# Varying a minibinder against an RTX toxin-activating lysine-acyltransferase

The surface covered by this 69-residue minibinder ran along a strand near the target's N-terminus, across the neighboring sheet and onto nearby helices. The target was an RTX toxin-activating lysine-acyltransferase from Pseudomonadota. All structures and binding outcomes here were computed, and none was measured in an experiment.

Target sequence: MENTKQVKVLTALESLGSIIFLAMNSPVHRNWLISDVETNFLPALSTGQCKIYFAGPERPIAFVTWAIVDDATHSKLLEDGITPHESKWASGKNLWFIDVVAPFGDSVMVIRDMRKNYFSGQNAYSIRRNTDGSIKRFQRWFNVR

Starting binder: MSKDLNYQLVAEDPDDVTPELNAGFNEMVRERLIERGLDPDDGGHLKLTREELDELVEEFLERRRRAAQ

Predicted structure:
């Protein structure tokens, strides 16, 4: 039971800095405006519905954000893929991985962590985007026990 | 932007951080900001220094270890 001694805290600015660093290294996210950071990432930080992964001290390697939304917000996401306002991020039962940013090849580890340790037994949705921000496809994740 | 951001607990082993752990830490931080007369919903997160946060993390983890016994 010594693993909690390896837990560290990021300041609010360190969290944002880590997320921006990862986004800059992502082909999809690197072309976002600063205002896209506010619209798309800050809801996750405000709700706490995100996780930042580190490979060592000061070495962020990935982050994931998620929302669990009502049916109306779920339908809107399927229609336009626009990140919901933060007031909707805990509004219902439909799980969405809003952003998975793992620019150094760690996306499988992130998804495995989420399926195993956070949302075991739940189906989920996510959006694959082209580098211009348009929707490439929606993905459905089946997490049968 | 008027909304405060949550602090993020991190670890090299993904299994060492859960949503429950992170929420508990942020609740303790909220309590300490209120004790200082700061508003945790209006800029209070920016009022804690790196050193203060590190001390709060160690206190939080120690309290949890003792409560688990």
């Amino acid at each position: 039971m010594e693993n909690t001694k390896q837990v560290k805290v990021l300041t609010a600015l360190e969290s944002l800095g880590s997320i921006i660093f990862l986004a800059m290294n992502s082909p999809v996210h690197r072309n976002w405006l600063i205002s896209d950071v506010e619209t798309n990432f800050l809801p996750a930080l405000s709700t706490g519905q995100c996780k930042i992964y580190f490979a060592g001290p000061e070495r962020p390697i990935a982050f994931v954000t998620w929302a669990i939304v009502d049916d109306a917000t779920h339908s809107k996401l399927l229609e336009d893929g626009i990140t919901p306002h933060e007031s909707k991020w805990a509004s219902g039962k439909n799980l969405w991985f809003i952003d998975v940013v793992a620019p150094f090849g760690d996306s499988v580890m992130v998804i495995r962590d989420m399926r195993k340790n956070y949302f075991s037994g739940q189906n989920a949705y996510s959006i694959r985007r082209n580098t211009d921000g348009s929707i490439k496809r929606f993905q459905r994740w089946f997490n049968v026990r | 932007m008027s909304k405060d951001l949550n602090y993020q607990l991190v670890a090299e082993d993904p299994d060492d951080v859960t949503p429950e752990l992170n929420a508990g830490f942020n609740e303790m931080v909220r309590e300490r900001l209120i004790e200082r007369g700061l508003d945790p919903d209006d800029g209070g997160h920016l009022k804690l220094t790196r050193e203060e946060l590190d001390e709060l993390v160690e206190e939080f983890l120690e309290r949890r270890r003792r409560a688990a016994q």

A short binder strand paired with target K8 and L10, with loops on either side and two helices contributing further contacts. Each variant was built on the best design so far and compared with it. All changes were in the binder.

## D16→I

Binder D16, in the loop after the strand, only grazed target Q6 and V7. Replacing it with isoleucine was predicted to be neutral, so the starting design stayed. I16 rested against target Q6 while binder A11 lost contact with target V7, possibly an even trade.

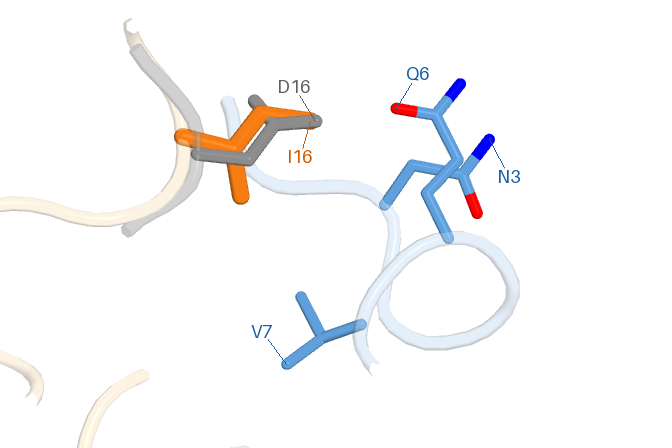
D16→I near target N3, Q6 and V7, with the old side chain gray, the new one orange and target residues blue. Here and below, any dashes link polar atoms that lie close in one sampled model; the description keeps to bonds found in a majority of the models.

## M1→F and Y7→F

In the binder's opening loop, M1 brushed target L42, and Y7 lay against target V9 and T11. With phenylalanine at both positions, predicted affinity was essentially unchanged, and the pair was dropped. F1 reached target L13, L16 and L42, while F7 kept the tyrosine's partners. The extra hydrophobic contact brought no evident gain.

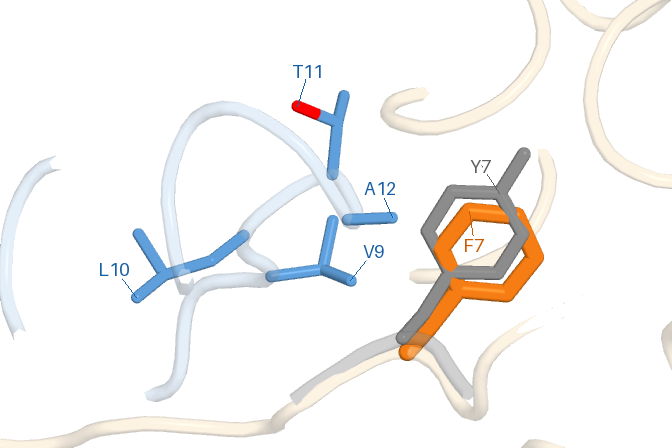
Y7→F beside target V9, L10, T11 and A12.

## D4→Y

Binder D4, in the same loop, had only a glancing contact with target S46. Computed binding went up with tyrosine, and this became the best design so far. Y4 also did no more than graze target S46, so the contacts did not explain the gain.

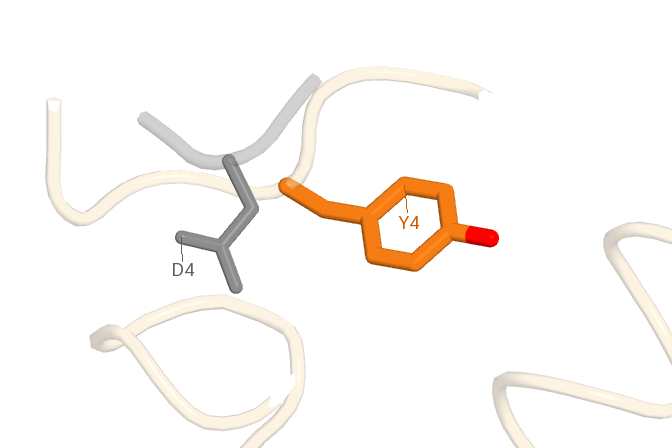
D4→Y, with no target residue close enough to be drawn.

## Q8→L

Binder Q8 sat in the strand, hydrogen-bonding backbone to backbone with target L10. Leucine gave higher predicted affinity and was carried forward alongside Y4. L8 preserved the pairing and nestled against target L45, C50 and I52. That nonpolar patch probably suited a hydrocarbon side chain better than an amide, which gives up favorable contact with water when buried.

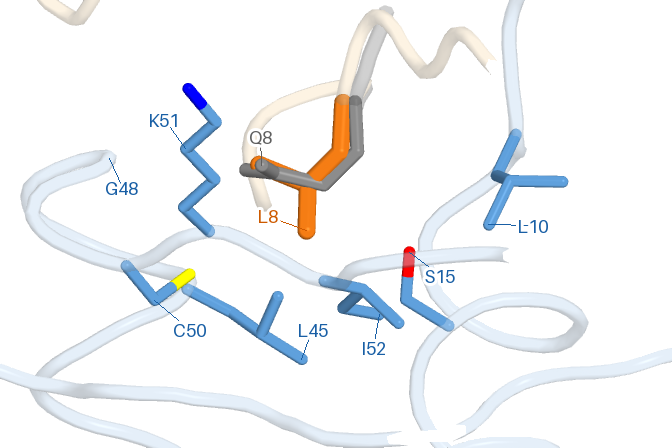
Q8→L among target L10, S15, L45, C50 and I52.

## P14→L

Binder P14, in the loop after the strand, leaned on target Y53 and made a backbone hydrogen bond to target K51. Leucine was predicted to be strongly deleterious and was rejected. L14 kept both interactions and reached target M109 and D113, but binder E12 lost target A55 and G56. Proline's ring restricts the backbone, so it may have held this loop in a shape that fitted the target.

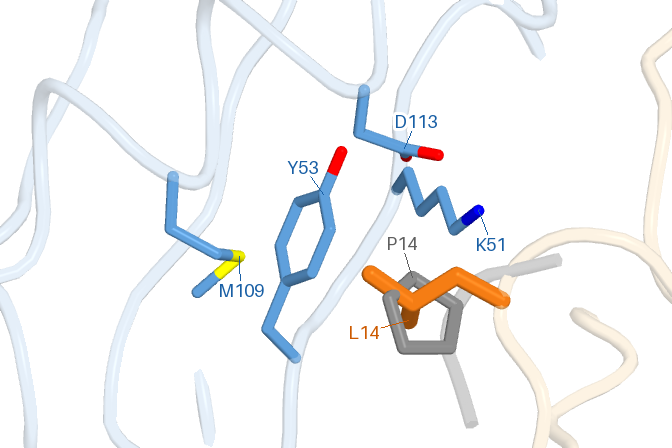
P14→L near target K51, Y53, M109 and D113.

## L5→K and E12→D

These loop residues flanked the binder strand: L5 touched target A12, L45 and S46, and E12 lay against target A55 and G56. Together, the changes lowered predicted affinity and were discarded.

Neither new residue held a steady contact, and the binder shifted. Binder K3 lost its salt bridge to target E86, and binder N6 its hydrogen bonds to target L45. Lysine may have suited the largely nonpolar site poorly, or aspartate may have been too short; the pair could not separate these explanations.

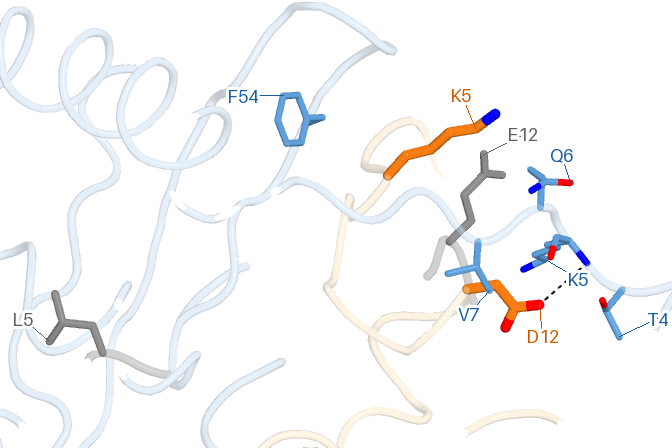
E12→D and L5→K, with the old binder laid onto the new pose and target T4, K5, Q6, V7 and F54 drawn.

## T18→F

Binder T18, just before the first helix, had no lasting contact with the target. Computed binding fell sharply with phenylalanine, which was not kept. The variant could not be placed reliably on the target, leaving no contacts to explain the loss. The ring may have been too bulky, or threonine may have helped start the helix.

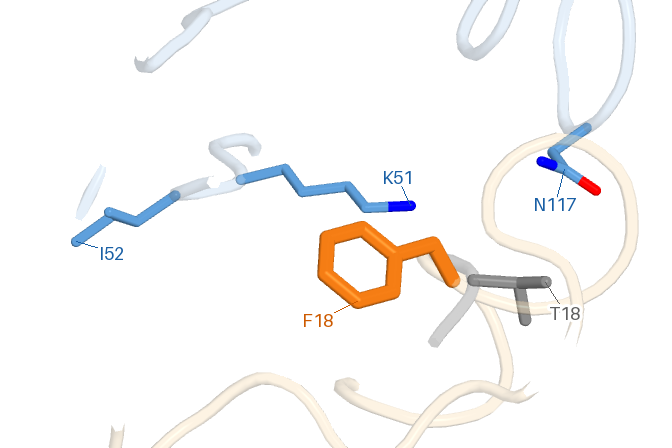
T18→F laid onto the earlier design's pose, near target K51, I52 and N117.

## Y7→R

Binder Y7 still spanned target V9 and T11. Arginine left predicted affinity about level, and tyrosine stayed. R7 touched only target V9, while binder R50 and L53 picked up target T11 and binder L5 lost target S46. Arginine's long aliphatic stem, with help from those helix residues, may have stood in for the ring.

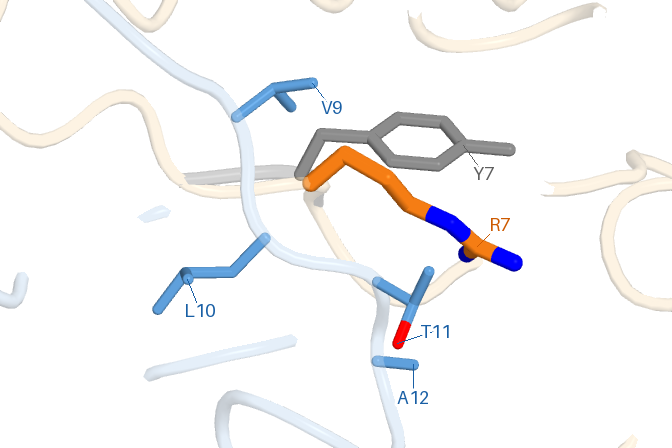
Y7→R beside target V9, L10, T11 and A12.

## L5→A and L8→E

Both binder leucines touched target L45, with L5 also against target A12 and S46, and L8 against target C50 and I52. The combination was predicted to be highly deleterious and was set aside.

A5 had no steady partner. E8 kept the strand pairing and touched target L10 and C50, but no longer L45 or I52. Binder K3's salt bridge and binder N6's bonds to target L45 also disappeared. Shrinking one leucine and putting a charge in place of the other probably undermined this hydrophobic region, though their shares were unknown.

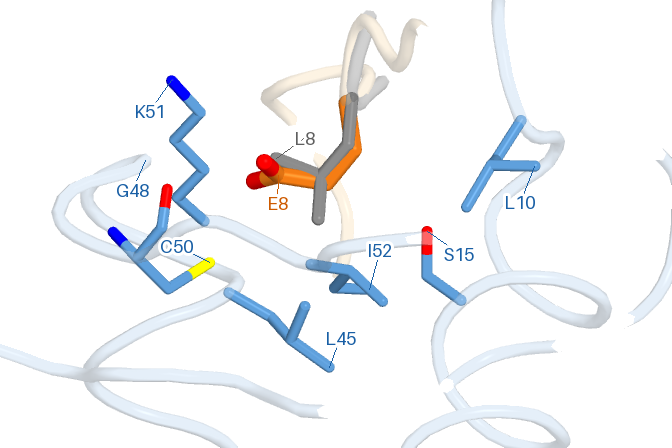
L8→E among target L10, S15, L45, C50 and I52.

## Y7→F and A11→S

Binder Y7 covered target V9 and T11, while binder A11, just past the strand, touched target V7. Computed binding rose, and both changes joined the best design so far.

F7 retained the tyrosine's contacts, S11 hydrogen-bonded to the backbone of target Q6, and binder D16 gained contact with target V7. The serine hydroxyl plausibly helped secure the end of the strand, but neither change was tried alone, so the credit belonged to the pair.

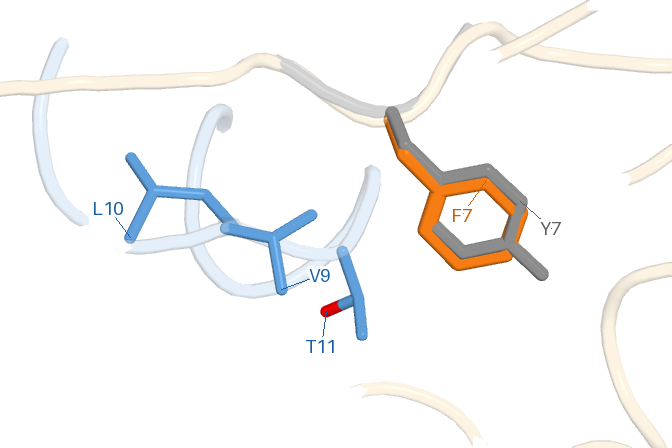
Y7→F beside target V9, L10 and T11.

## N6→P and P14→G

Binder N6 hydrogen-bonded to the backbone of target L45 and S46 and touched target G48, while binder P14 engaged target K51 and Y53. Predicted affinity was much lower, and neither change was retained.

P6 touched target S46 and G48 without the hydrogen bonds, consistent with proline lacking both a backbone NH and a polar side chain. G14 kept the bond to target K51 but lost Y53, and binder L5 and L8 both slipped off target L45. Lost bonds, a looser loop or both could have been responsible.

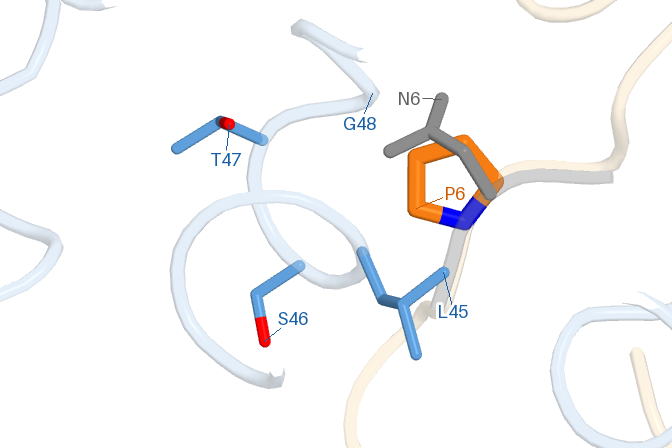
N6→P near target L45, S46, T47 and G48.

## L61→Y

Binder L61, on the second helix, rested against target T4 and V7. Tyrosine was predicted to be neutral and was not adopted. Y61 met the same residues, suggesting that this edge of the interface had room for a ring but nothing more to offer it.

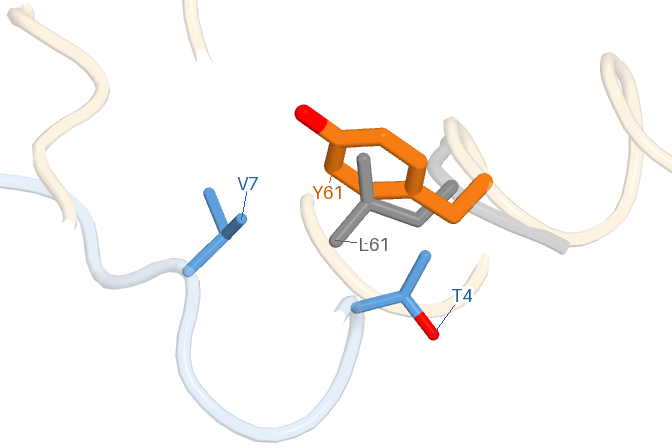
L61→Y beside target T4 and V7.

## F7→G and L8→I

Binder F7 lay over target V9 and T11, and its neighbor L8 contacted target L45, C50 and I52. Computed binding dropped steeply, so the best design so far stood.

G7 merely skimmed target L10. I8 stayed paired with it and touched target A12, S15, L45 and C50, but not I52. The binder moved, pulling binder L5 off target L45 and S46. Losing the ring, adding glycine's flexibility or branching close to the backbone could each have contributed.

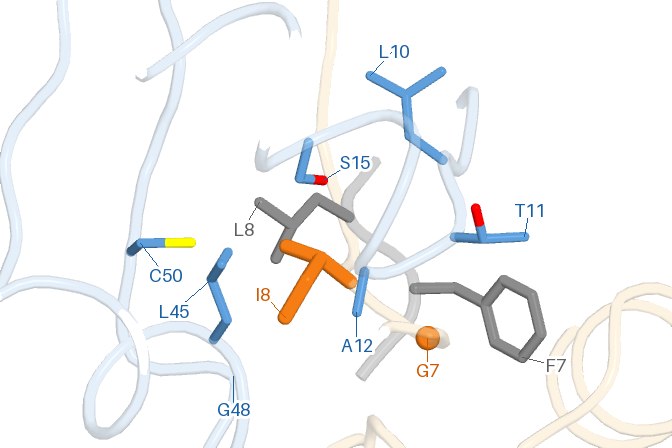
L8→I and F7→G among target L10, T11, A12, S15, L45 and C50.

## L9→G

Binder L9, in the middle of the strand, sat against target V7 and V9. Glycine was predicted to be severely deleterious and was rejected. No trustworthy binding arrangement emerged. The change probably both removed hydrophobic cover from the valines and weakened the strand, a conformation glycine supports poorly.

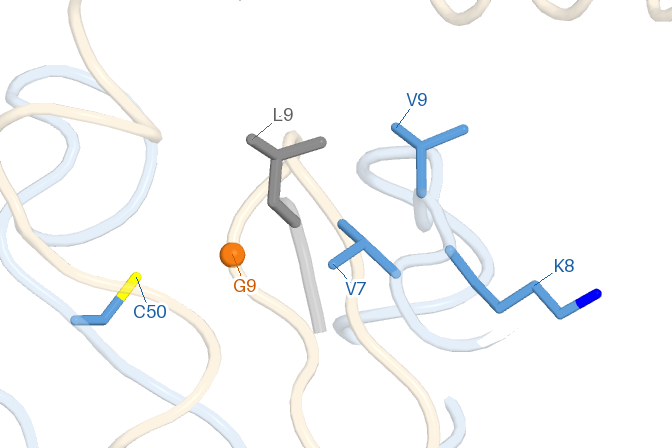
L9→G laid onto the earlier design's pose, near target V7, K8, V9 and C50.

## V10→R

Binder V10 paired with the backbone of target K8, and its side chain met target K8, L10 and F54. With arginine, predicted affinity was far lower, so valine remained. Here too, the binder's placement was uncertain. A long, positive side chain likely fitted badly in a mostly nonpolar site beside a lysine.

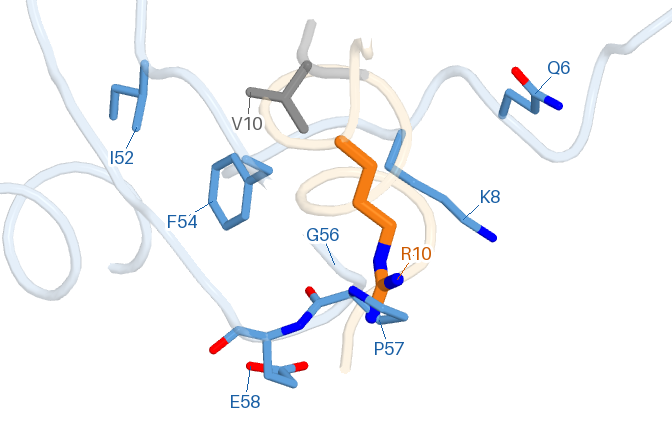
V10→R laid onto the earlier design's pose, near target Q6, K8, I52 and F54.

## L8→M

Binder L8 occupied the patch formed by target L45, C50 and I52. Methionine made little difference to computed binding, and leucine was kept. M8 preserved the strand pairing and touched target L45 and C50, though not I52. A flexible hydrophobic side chain apparently served about as well.

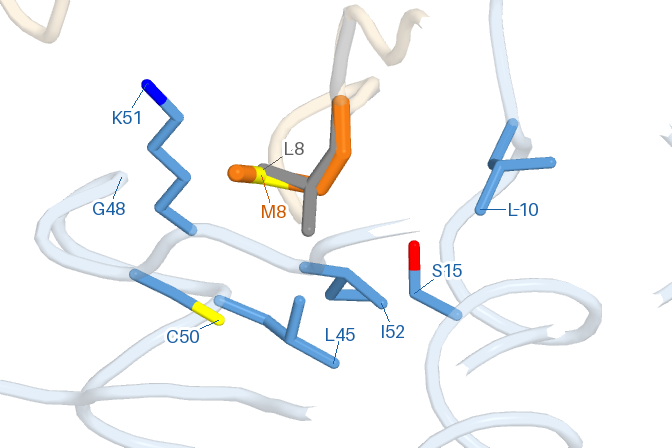
L8→M among target L10, S15, L45, C50 and I52.

## E58→Q

Binder E58, on the second helix, made only faint contact with target T4. Removing its charge was predicted to be neutral, and glutamate stayed. Q58 just grazed target V7, so the position seemed too peripheral for its charge to matter much.

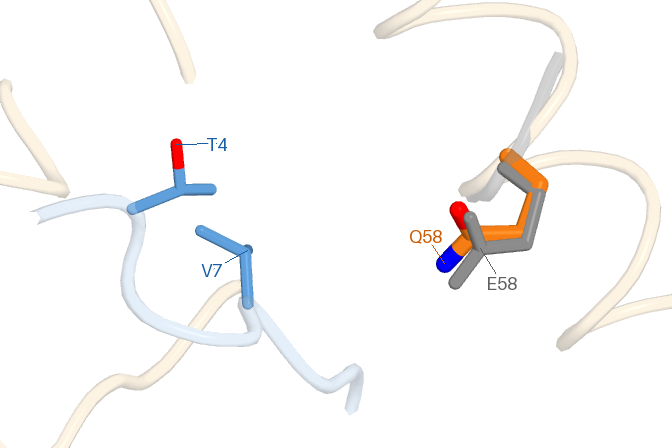
E58→Q near target T4 and V7.

## L8→N

This variant put asparagine in place of binder L8, which touched target L45, C50 and I52. Computed binding went down, and the change was dropped. N8 kept the backbone pairing and hydrogen-bonded to target S15, but left the nonpolar patch. The new bond apparently could not repay that loss, consistent with glutamine's poorer showing here.

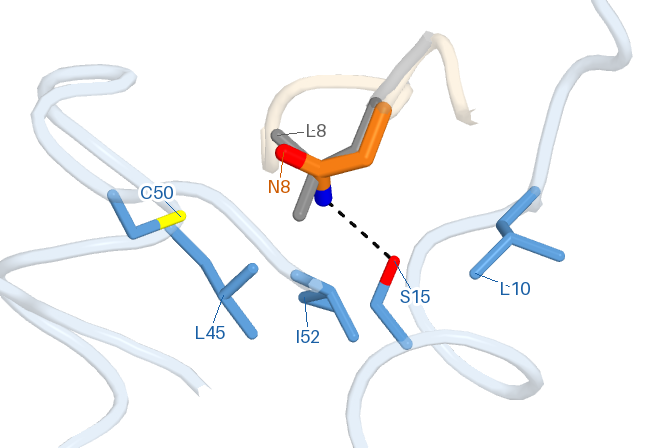
L8→N among target L10, S15, L45, C50 and I52.

## F25→Y

Binder F25, on the first helix, pressed against target V9. Predicted affinity held steady with tyrosine, which was not carried forward. Y25 made the same contact, and its hydroxyl found no partner on the target, so the shared ring probably did the work.

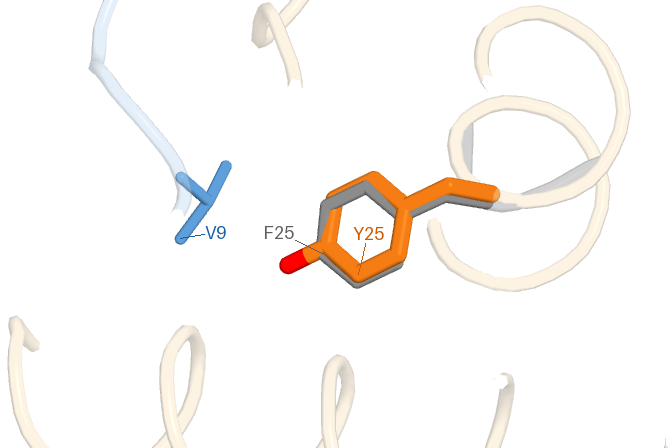
F25→Y beside target V9.

## What the target wants from a binder

The best design overall carried D4→Y, Y7→F, Q8→L and A11→S. Its predicted affinity was far higher than that of the start, and its interface was modelled with confidence.

Final binder: MSKYLNFLLVSEDPDDVTPELNAGFNEMVRERLIERGLDPDDGGHLKLTREELDELVEEFLERRRRAAQ

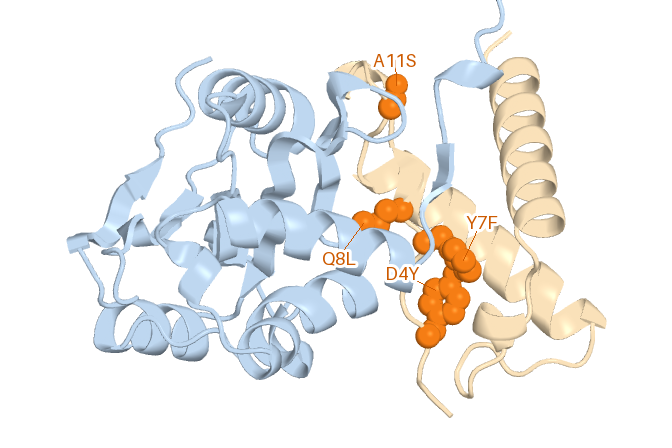
The whole final complex, with the target pale blue, the binder pale orange and side chains that differ from the start as orange spheres.

Above all, the predictions favored a hydrophobic binder strand paired with target K8 and L10. That meant leucine or methionine at binder position 8, facing target L45 and C50; leucine at 9, over target V7 and V9; and valine at 10, against target L10 and F54.

In the flanking loops, they favored keeping binder L5 and N6 against target L45, and binder P14 against target Y53. Binder position 7 accepted phenylalanine, tyrosine or arginine over target V9. Serine at 11 bonded to target Q6, although the evidence for positions 5, 6 and 11 came only from paired changes. Tyrosine at 4 helped for unclear reasons, while the helix substitutions at 25, 58 and 61 were tolerated without gain.

The predictions argued against polar side chains at binder position 8, glycine at 9, arginine at 10, replacing the proline at 14 and a bulky ring at 18. Extra contacts alone did not raise computed binding, and the best-modelled designs preserved the strand pairing, the hydrophobic fit around it and the grip of the adjoining loops.